A leucine on one of the target's helices lay at the middle of this site, with an aspartate one turn away and more acidic residues around the edges. The target was a DUF4259 domain-containing protein from Corynebacterium, possibly just one domain of it, and the binder was a nanobody. Every structure and binding outcome here came from a prediction model, and none was measured.

Target sequence: MSAWDEEIFSVEANVDFLDELDSLEEDEVEQAVIDAALLTANQNPASVSEDELLNGRAAATIVAIWAGAPFSAGEVADTYPFIRNRPATVSDEAVEAATAVLEGVGEDEAGASLDQFLEALA

Starting nanobody: QVQLVESGGGLVQAGGSLRLSCTASGRTSGILFIAWFRQAPGKERDRVSAISISFGLTWYHDSVKGRFTISRDNAKNTVYLQMNSLKPEDTAVYYCAALEPSEGGYYELYDYWGQGTQVTVSS

This is the structural model for those sequences.
């Protein structure tokens, strides 16, 4: 059974999203991740594309990693160093958005490892 | 205050194209996203597309992916929705909206809405 972060970062929509984030200036990536989580947190899941939902979940997972969550997706974080590069502070706004996004993941979609990301946001 | 003005709607035959514009004025510096929504008669309003103002990241509803393209011109405070390969089911009033974080620390976005522009696609 794959860990939550390994699964969410490996889907094609999120490989594309991570590539797009990696093309931004280093000082822009943090806010772009937060913005993607905010967009997803502020919408009805029935009215969004699957890719938008997947991108928001990846962004929220990155915020949780920055907040201290242990993670299993080491090869992805080696490919996209911004995942490991913890910002000096993770804003309350980012934490709230990421929490809302990850709490929207259905129990049948989440593995046992999703809880550790939610716990880091608490 | 943010004010949004849409333009570019109209009547077009199926398979045709239209370009919508959304021009923002007033206090625009806090806007995170501009989004296009549409509402057909008797239906709920659905988000069609969104663009990150600062970073140019874009998102699309599944029903319009590959046909619609959202873009921005930050110098003109304008966001565009290029609508190609239009279908009768795209008929709706299209609204642009500006999304900002709320002041209360909870993720209630401020919603500033334009007046809407009618798009009608005949078969």
């Amino acid at each position: 059974m794959s860990a939550w972060d390994e699964e969410i970062f490996s889907v094609e929509a999120n490989v594309d999203f991570l590539d797009e984030l990696d093309s931004l200036e280093e000082d822009e990536v943090e806010q772009a991740v937060i913005d993607a989580a905010l967009l997803t947190a502020n919408q009805n899941p029935a009215s969004v594309s699957e890719d938008e939902l997947l991108n928001g979940r990846a962004a929220a997972t990155i915020v949780a990693i920055w907040a201290g969550a242990p993670f299993s997706a080491g090869e992805v974080a080696d490919t996209y160093p911004f995942i490991r590069n913890r910002p000096a502070t993770v804003s309350d706004e980012a934490v709230e958005a990421a929490t809302a996004v990850l709490e929207g993941v259905g129990e049948d979609e989440a593995g046992a490892s999703l809880d550790q990301f939610l716990e880091a946001l608490a | 205050q943010v004010q949004l003005v849409e333009s570019g709607g109209g009547l077009v035959q199926a398979g045709g194209s239209l370009r919508l514009s959304c021009t923002a004025s007033g206090r625009t510096s806090g806007i995170l996203f501009i989004a296009w929504f549409r509402q057909a008669p008797g239906k709920e309003r659905d988000r069609v597309s969104a663009i990150s103002i600062s970073f140019g990241l874009t998102w699309y509803h599944d029903s319009v992916k590959g046909r619609f393209t959202i873009s921005r011109d930050n110098a003109k405070n304008t966001v565009y929705l290029q609508m190609n390969s239009l279908k009768p089911e795209d008929t709706a009033v299209y609204y642009c909206a500006a999304l900002e974080p709320s002041e209360g620390g909870y993720y209630e976005l401020y919603d500033y809405w334009g007046q809407g522009t009618q798009v009608t696609v005949s078969s």

Numbering runs straight along each chain, without an antibody scheme. That central leucine was Leu39. At the start, the binder's Phe33 (CDR1), Trp59 (CDR2) and framework Arg47 all rested against it. Also in CDR2, Phe55 covered the target's Glu28, Gln31, Ala32 and Asp35, and Leu57 leaned on its Glu20. The binder's Arg47 and Lys65 formed salt bridges to the target's Glu52 and Asp51, respectively, while CDR3 reached its Asn42, Glu96 and Ala97. Each trial was compared with the best design up to that point, which I'll call the parent.

In trial 1, p.Leu57Tyr + p.Pro101Ile appeared to impair predicted binding severely. Leu57 had lain against the target's Glu20, and Pro101 in CDR3 had only grazed its Glu93. The variant could not be placed reliably, so there were no new contacts to read. An oversized ring at 57 or a loop loosened by losing its proline could each have been responsible.

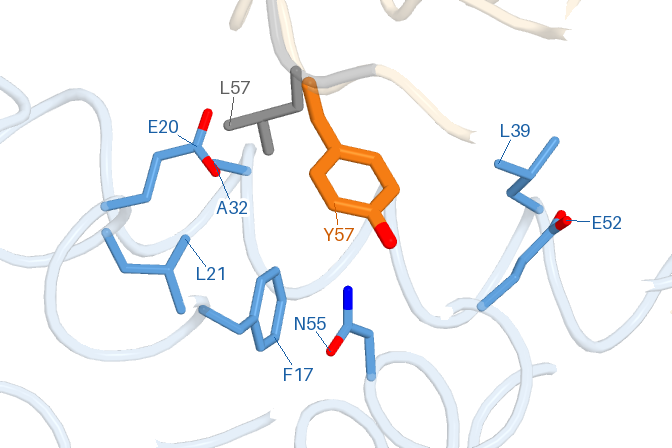
The p.Leu57Tyr swap, laid onto the parent's pose near the target's Phe17, Glu20 and Leu21, with the old side chain gray, the new one orange and target residues blue. In every panel, a dashed line is a polar contact in that particular model; the text follows the consensus of the predictions, so the two can differ.

Trial 2 tested p.Ser54Arg + p.Glu103Pro, and the computed verdict was beneficial. Ser54 in CDR2 had had no steady partner, whereas arginine reached the target's Asp35 and formed a salt bridge. Position 103 in CDR3 made no lasting contact either way, though proline removed a negative charge near an acidic target and may have stiffened the loop. The binder's Tyr106 picked up the target's Glu93, Tyr107 replaced Leu109 against its Asn42, and Arg47 lost some packing. The bridge was the most visible explanation, but the swaps were not separated. Both went into the new parent.

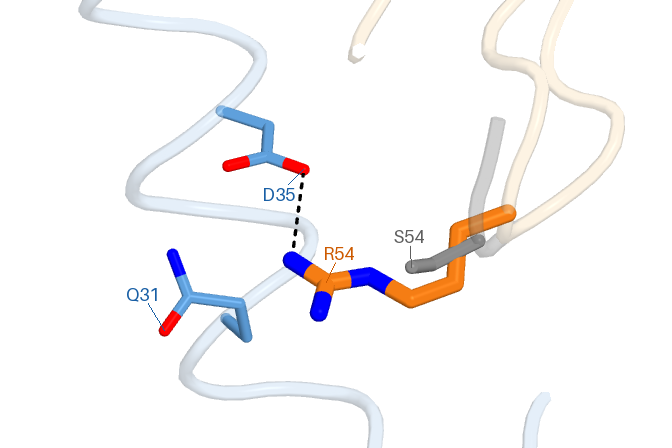
The p.Ser54Arg swap beside the target's Gln31 and Asp35.

Owing to p.Arg54Ser + p.Glu108Tyr, the modelled complex in trial 3 weakened sharply. Going back to serine removed the bridge to the target's Asp35. In CDR3, Glu108 had hardly reached the target's Asn42, and tyrosine now settled against its Leu38, while the binder's Arg47 returned to Leu39. The extra packing apparently could not make up for the missing charge pair, although the tyrosine may have carried its own cost.

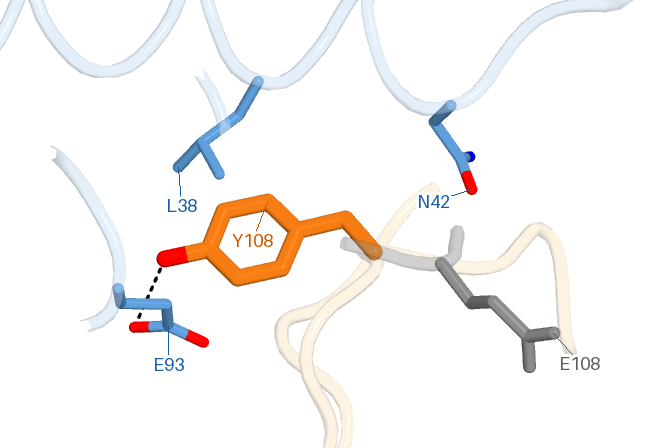
The p.Glu108Tyr swap with the target's Leu38, Asn42 and Glu93.

Introduced in trial 4, p.Ala50Lys + p.Glu108Tyr gave a predicted affinity that was badly compromised. No trustworthy pose emerged. Ala50 in CDR2 had sat just within reach of the target's Glu52, so lysine looked like a good charge match, but a long side chain may not have fitted there. Tyr108 was present again, leaving the cause open.

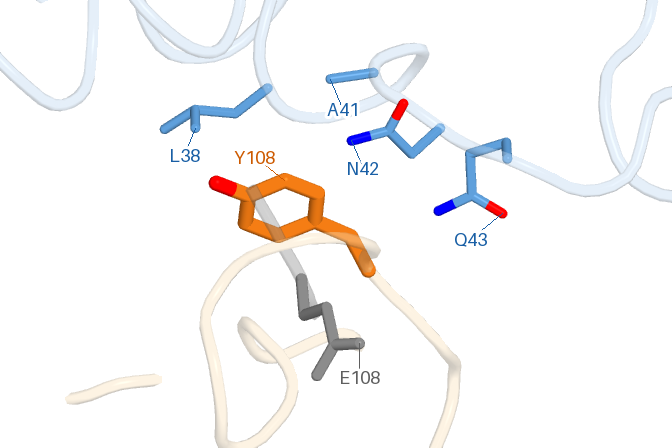
The p.Glu108Tyr swap near the target's Leu38, Ala41, Asn42 and Gln43.

Trial 5 examined p.Arg54Ser + p.Phe55Tyr, and predicted binding was greatly diminished. The bridge to the target's Asp35 went again. Phe55 had been covering the target's Leu24, Glu28, Gln31 and Ala32, and tyrosine kept all but Leu24. The binder shifted, with CDR3 trading its Tyr106 and Tyr107 contacts for others at the target's Leu38 and Asn42. Both reversions to serine had now fared poorly, which supported Arg54 without isolating it.

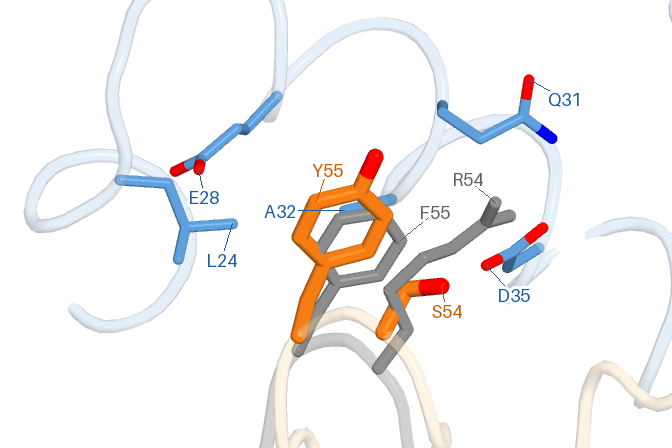
The p.Phe55Tyr and p.Arg54Ser swaps along the target's Leu24, Glu28, Gln31, Ala32 and Asp35.

The summary for trial 6, p.Leu57Tyr + p.Glu108Asn, was a large predicted setback. As in trial 1, the binder found no dependable placement. Tyrosine at 57 was common to both, so I suspect the ring did not fit where leucine had met the target's Glu20. Little could be learned about Asn108.

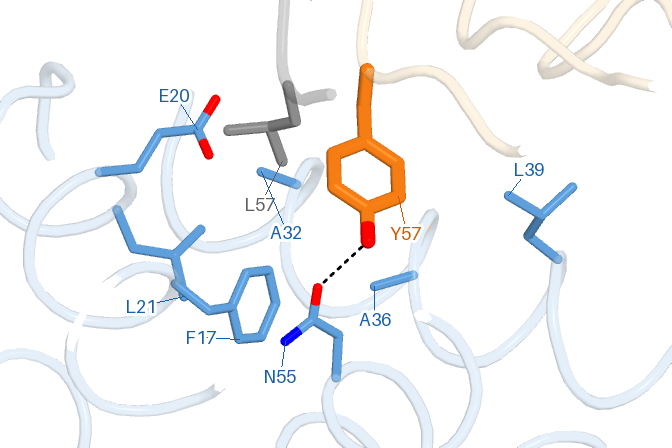
The p.Leu57Tyr swap among the target's Phe17, Glu20, Leu21 and Ala32.

In trial 7, p.Phe33Trp + p.Tyr107Arg appeared to reduce modelled binding drastically. Phe33 had lain across the target's Asp35 and Leu39. Tryptophan kept Leu39 and hydrogen-bonded to the Asp35 backbone, but the pose moved, perhaps to accommodate the larger ring. Arg107 only brushed the target's Asn42, where tyrosine had both packed and made a backbone hydrogen bond. Fresh contacts from the binder's Leu99, Pro101 and Ser102 did not seem to compensate.

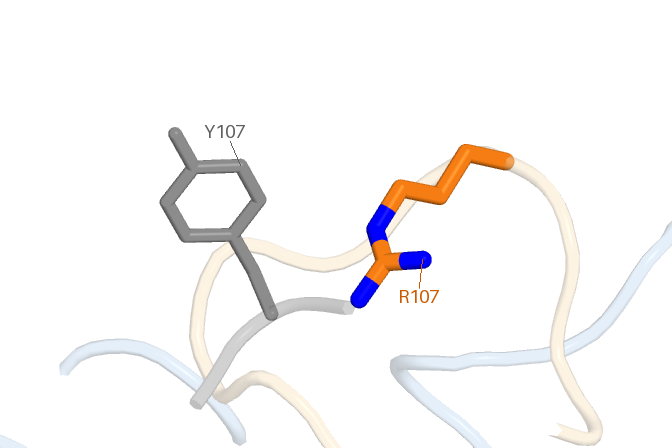
The p.Tyr107Arg swap, with the parent laid onto the new pose and no target residue near enough to draw.

Trial 8 tried p.Tyr106Met + p.Glu108Leu, and the predicted verdict was favorable. Position 106 moved from the target's Glu93 to its Glu96. At 108, a barely engaged glutamate became a leucine nestled against the target's Leu38 and Leu39, a natural match for that nonpolar surface, and one more negative charge was gone. The binder's Leu32 also met the target's Asp35, Arg47 regained Leu39, and Tyr60 made a backbone hydrogen bond with Ser49. Leu108 looked the likelier contributor, though both swaps were carried forward together.

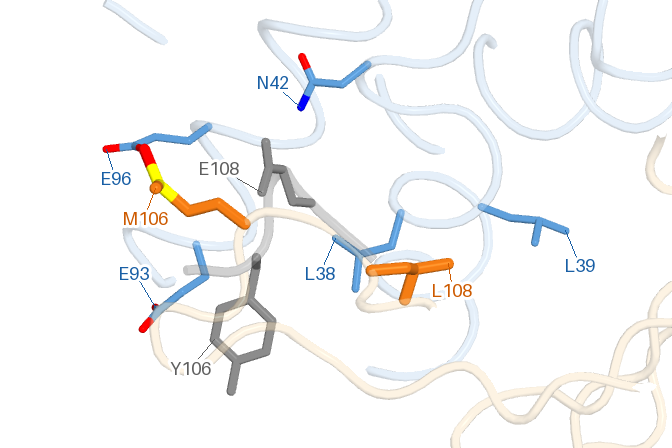
The p.Tyr106Met and p.Glu108Leu swaps with the target's Leu38, Leu39, Asn42, Glu93 and Glu96.

With p.Phe55His + p.Tyr110Ser in trial 9, the computed complex became much weaker. Histidine, like tyrosine earlier, stayed on the target's Glu28, Gln31 and Ala32 but let go of Leu24. In CDR3, serine could not keep the hydrogen bond from Tyr110 to the target's Gln43, and the binder's Leu32 slipped off Asp35. Any of these losses could have mattered.

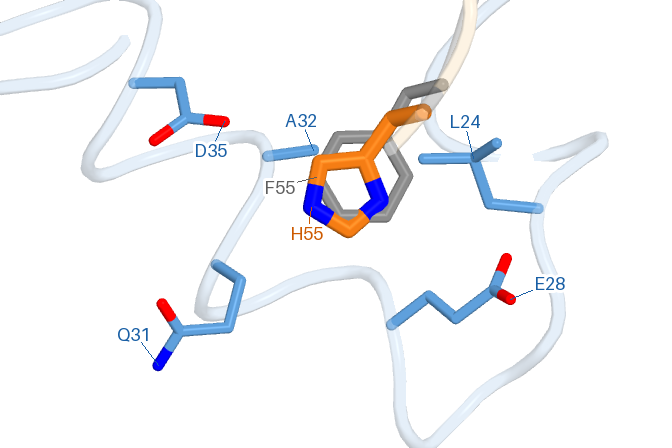
The p.Phe55His swap facing the target's Leu24, Glu28, Gln31, Ala32 and Asp35.

Brought in for trial 10, p.Leu57Ile + p.Ser102Asp left predicted affinity roughly conserved. Isoleucine held the target's Glu20 and added its Phe17, while position 102 in CDR3 had no steady partner before or after. Another aliphatic side chain seemed acceptable at 57, but the parent stayed.

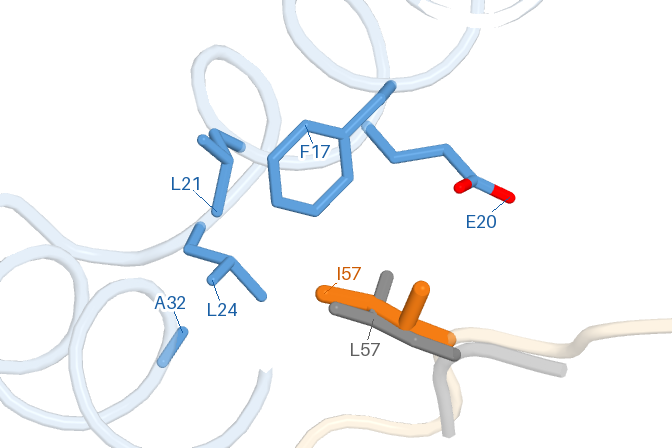
The p.Leu57Ile swap near the target's Phe17, Glu20, Leu21, Leu24 and Ala32.

Trial 11 looked at p.Leu57His + p.Gly104Glu, and modelled binding was strongly diminished. Histidine touched the target's Phe17 and Glu20 and hydrogen-bonded to its Glu20 and Asn55, so the contacts alone did not explain the drop. Position 104 in CDR3 remained at the fringe of the target's Glu93. Burying a polar ring at 57 may have cost more than those bonds repaid, or the added negative charge may have hurt.

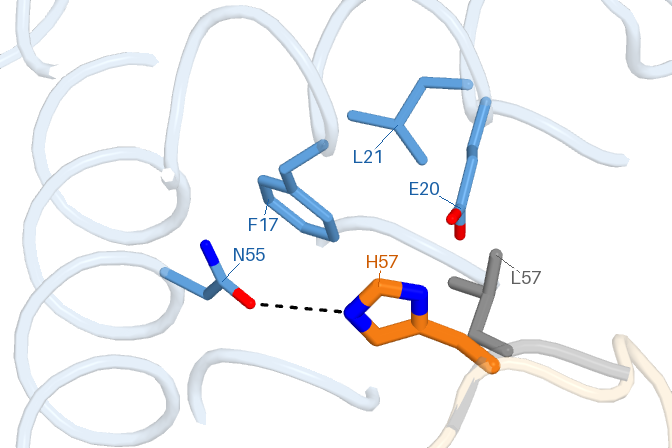
The p.Leu57His swap with the target's Phe17, Glu20, Leu21 and Asn55.

For trial 12, p.Phe55Ile + p.Met106Lys, the summary was a neutral change in predicted binding. Isoleucine preserved the phenylalanine's contacts, including the target's Leu24, suggesting that 55 did not need to be aromatic. Lys106 added a salt bridge to the target's Glu96 and a backbone hydrogen bond with its Asn42, while the binder's Leu32 lost Asp35. An exposed salt bridge competes with water and often yields little. Neither swap was kept.

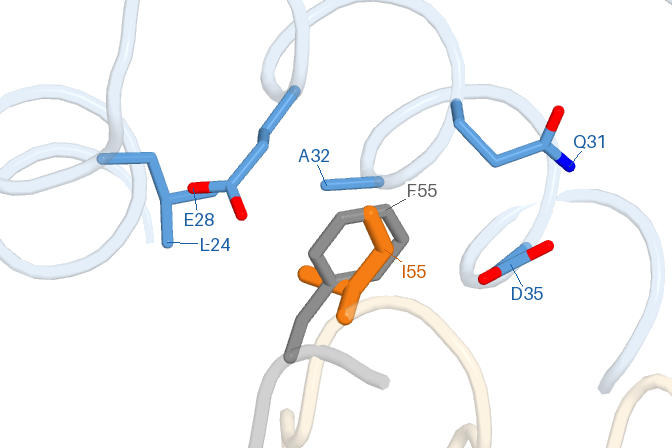
The p.Phe55Ile swap against the target's Leu24, Glu28, Gln31, Ala32 and Asp35.

In trial 13, p.Gly105Val + p.Met106Trp appeared to harm predicted binding considerably. Tryptophan spread over the target's Leu38, Ala41, Glu96 and Ala97 and hydrogen-bonded to Glu96. Valine lost the glycine's faint contacts with the target's Leu38 and Glu93, and the binder's Arg47 lost a hydrogen bond to the Leu39 backbone. Glycine permits backbone angles that valine resists, so strain in CDR3 may have outweighed the broader packing.

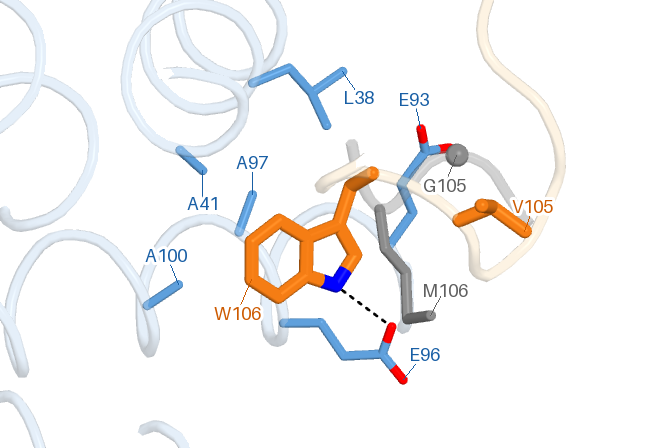
The p.Met106Trp and p.Gly105Val swaps near the target's Leu38, Ala41, Glu93, Glu96, Ala97 and Ala100.

Trial 14 assessed p.Phe55Trp + p.Tyr107Arg, and the computed verdict was very detrimental. Despite its size, tryptophan also lost the target's Leu24. Position 107 only skimmed the target's Leu38 and Asn42 with either side chain. That pointed toward 55, although Arg107 had now featured in two poor variants.

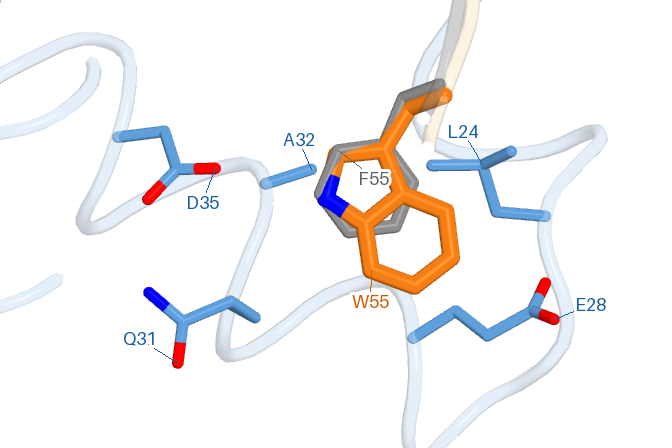
The p.Phe55Trp swap beside the target's Leu24, Glu28, Gln31, Ala32 and Asp35.

Owing to p.Phe55His + p.Gly105Val, the predicted complex in trial 15 weakened markedly. His55 again missed the target's Leu24. Val105 drifted toward the target's Asn42, and its Leu39 lost both the packing from the binder's Leu108 and the hydrogen bond from Arg47. Since that bond also vanished in trial 13, valine may have disturbed the center of the interface.

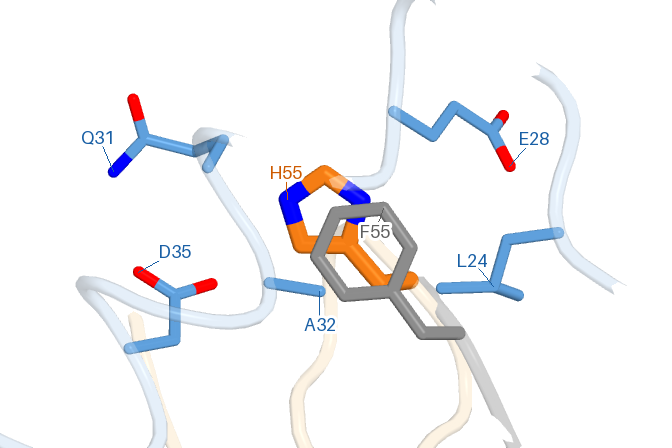
The p.Phe55His swap with the target's Leu24, Glu28, Gln31, Ala32 and Asp35.

Introduced in trial 16, p.Phe33Gln + p.Leu99Ile gave a far lower predicted affinity. Glutamine retained the target's Leu39 but lost its Asp35, and position 99 in CDR3 remained marginal. The pose shifted, pulling the binder's Arg47 and Trp59 off Leu39 as Leu32 moved onto it. Together with trial 7, this suggested that phenylalanine at 33 helped seat the whole binder.

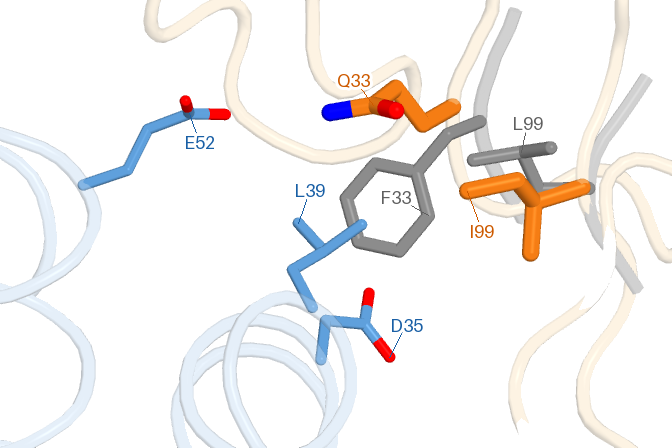
The p.Phe33Gln and p.Leu99Ile swaps around the target's Asp35, Leu39 and Glu52.

Trial 17 examined p.Gly104Glu + p.Met106Pro, and predicted binding was enhanced. Proline kept the target's Glu96, added its Ala97 and made a backbone hydrogen bond with its Asn42, plausibly by fixing the loop in a suitable shape. Glu104 had no steady contact. The binder's Trp59 gained the target's Asp51, while Arg47 stopped packing on Leu39 and Tyr110 lost Gln43. This became the parent, and the presence of Glu104 made His57 the likelier culprit in trial 11.

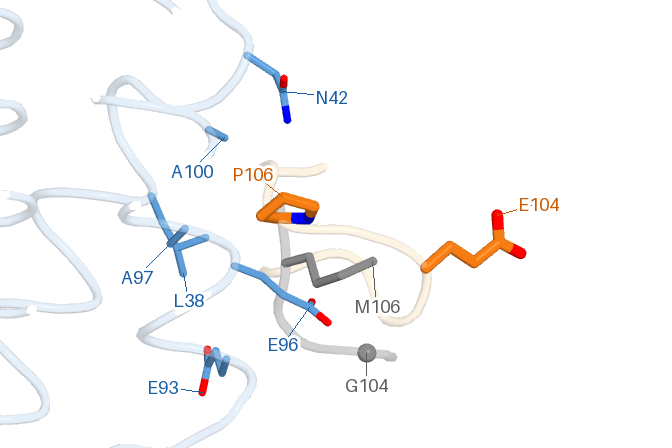
The p.Met106Pro and p.Gly104Glu swaps near the target's Leu38, Asn42, Glu93, Glu96, Ala97 and Ala100.

The summary for trial 18, p.Leu57Met + p.Tyr107Gly, was no real change in predicted binding. Methionine extended from the target's Glu20 to its Phe17 and Leu21. Removing the lightly engaged ring at 107 seemed to cost little, though gains elsewhere, such as the binder's Pro106 reaching the target's Ala100, could have masked a loss. The parent was retained.

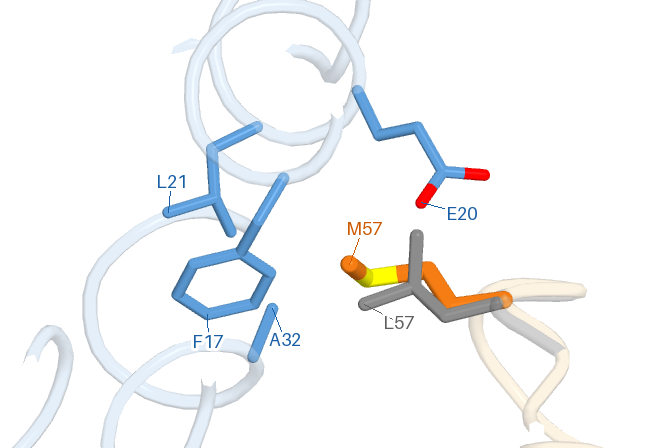
The p.Leu57Met swap among the target's Phe17, Glu20, Leu21 and Ala32.

The best design overall came from trial 17. It carried p.Ser54Arg + p.Glu103Pro + p.Gly104Glu + p.Tyr106Pro + p.Glu108Leu, and it was predicted to bind far better than the start, with a confidently modelled interface.

Final nanobody: QVQLVESGGGLVQAGGSLRLSCTASGRTSGILFIAWFRQAPGKERDRVSAISIRFGLTWYHDSVKGRFTISRDNAKNTVYLQMNSLKPEDTAVYYCAALEPSPEGPYLLYDYWGQGTQVTVSS

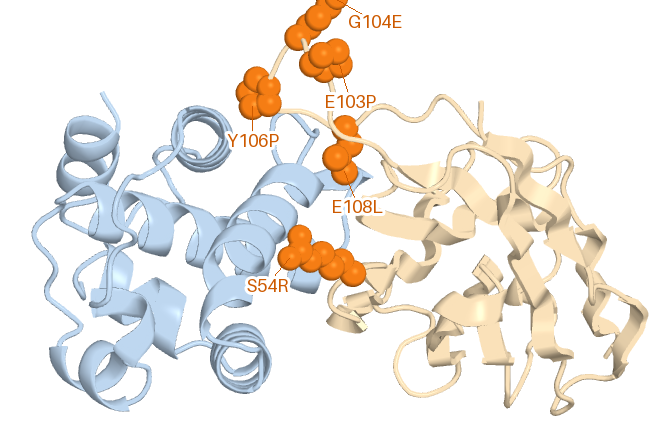
The whole final complex, with the target pale blue, the binder pale orange and the side chains that differ from the start as orange spheres.

Overall, the predictions favored covering the target's Leu38 and Leu39 with nonpolar side chains, from the binder's Phe33, Trp59 and Leu108. They favored phenylalanine or isoleucine at 55, reaching the target's Leu24, and leucine, isoleucine or methionine at 57, against its Glu20. In CDR3 they favored keeping Gly105 and placing proline at 106, by the target's Asn42, Glu96 and Ala97. Positive side chains suited the acidic rim, with the binder's Arg47 paired to Glu52 and Lys65 to Asp51. Arg54 near the target's Asp35 also looked useful, although its bridge was not among the final model's main contacts.

Since every swap came with a partner, the things to avoid are inferences: tyrosine, histidine or tryptophan at 55, tyrosine or histidine at 57, tryptophan or glutamine at 33, valine at 105, and possibly arginine at 107 or tyrosine at 108. In these models, extra contacts seldom paid off when the central packing or the pose was disturbed.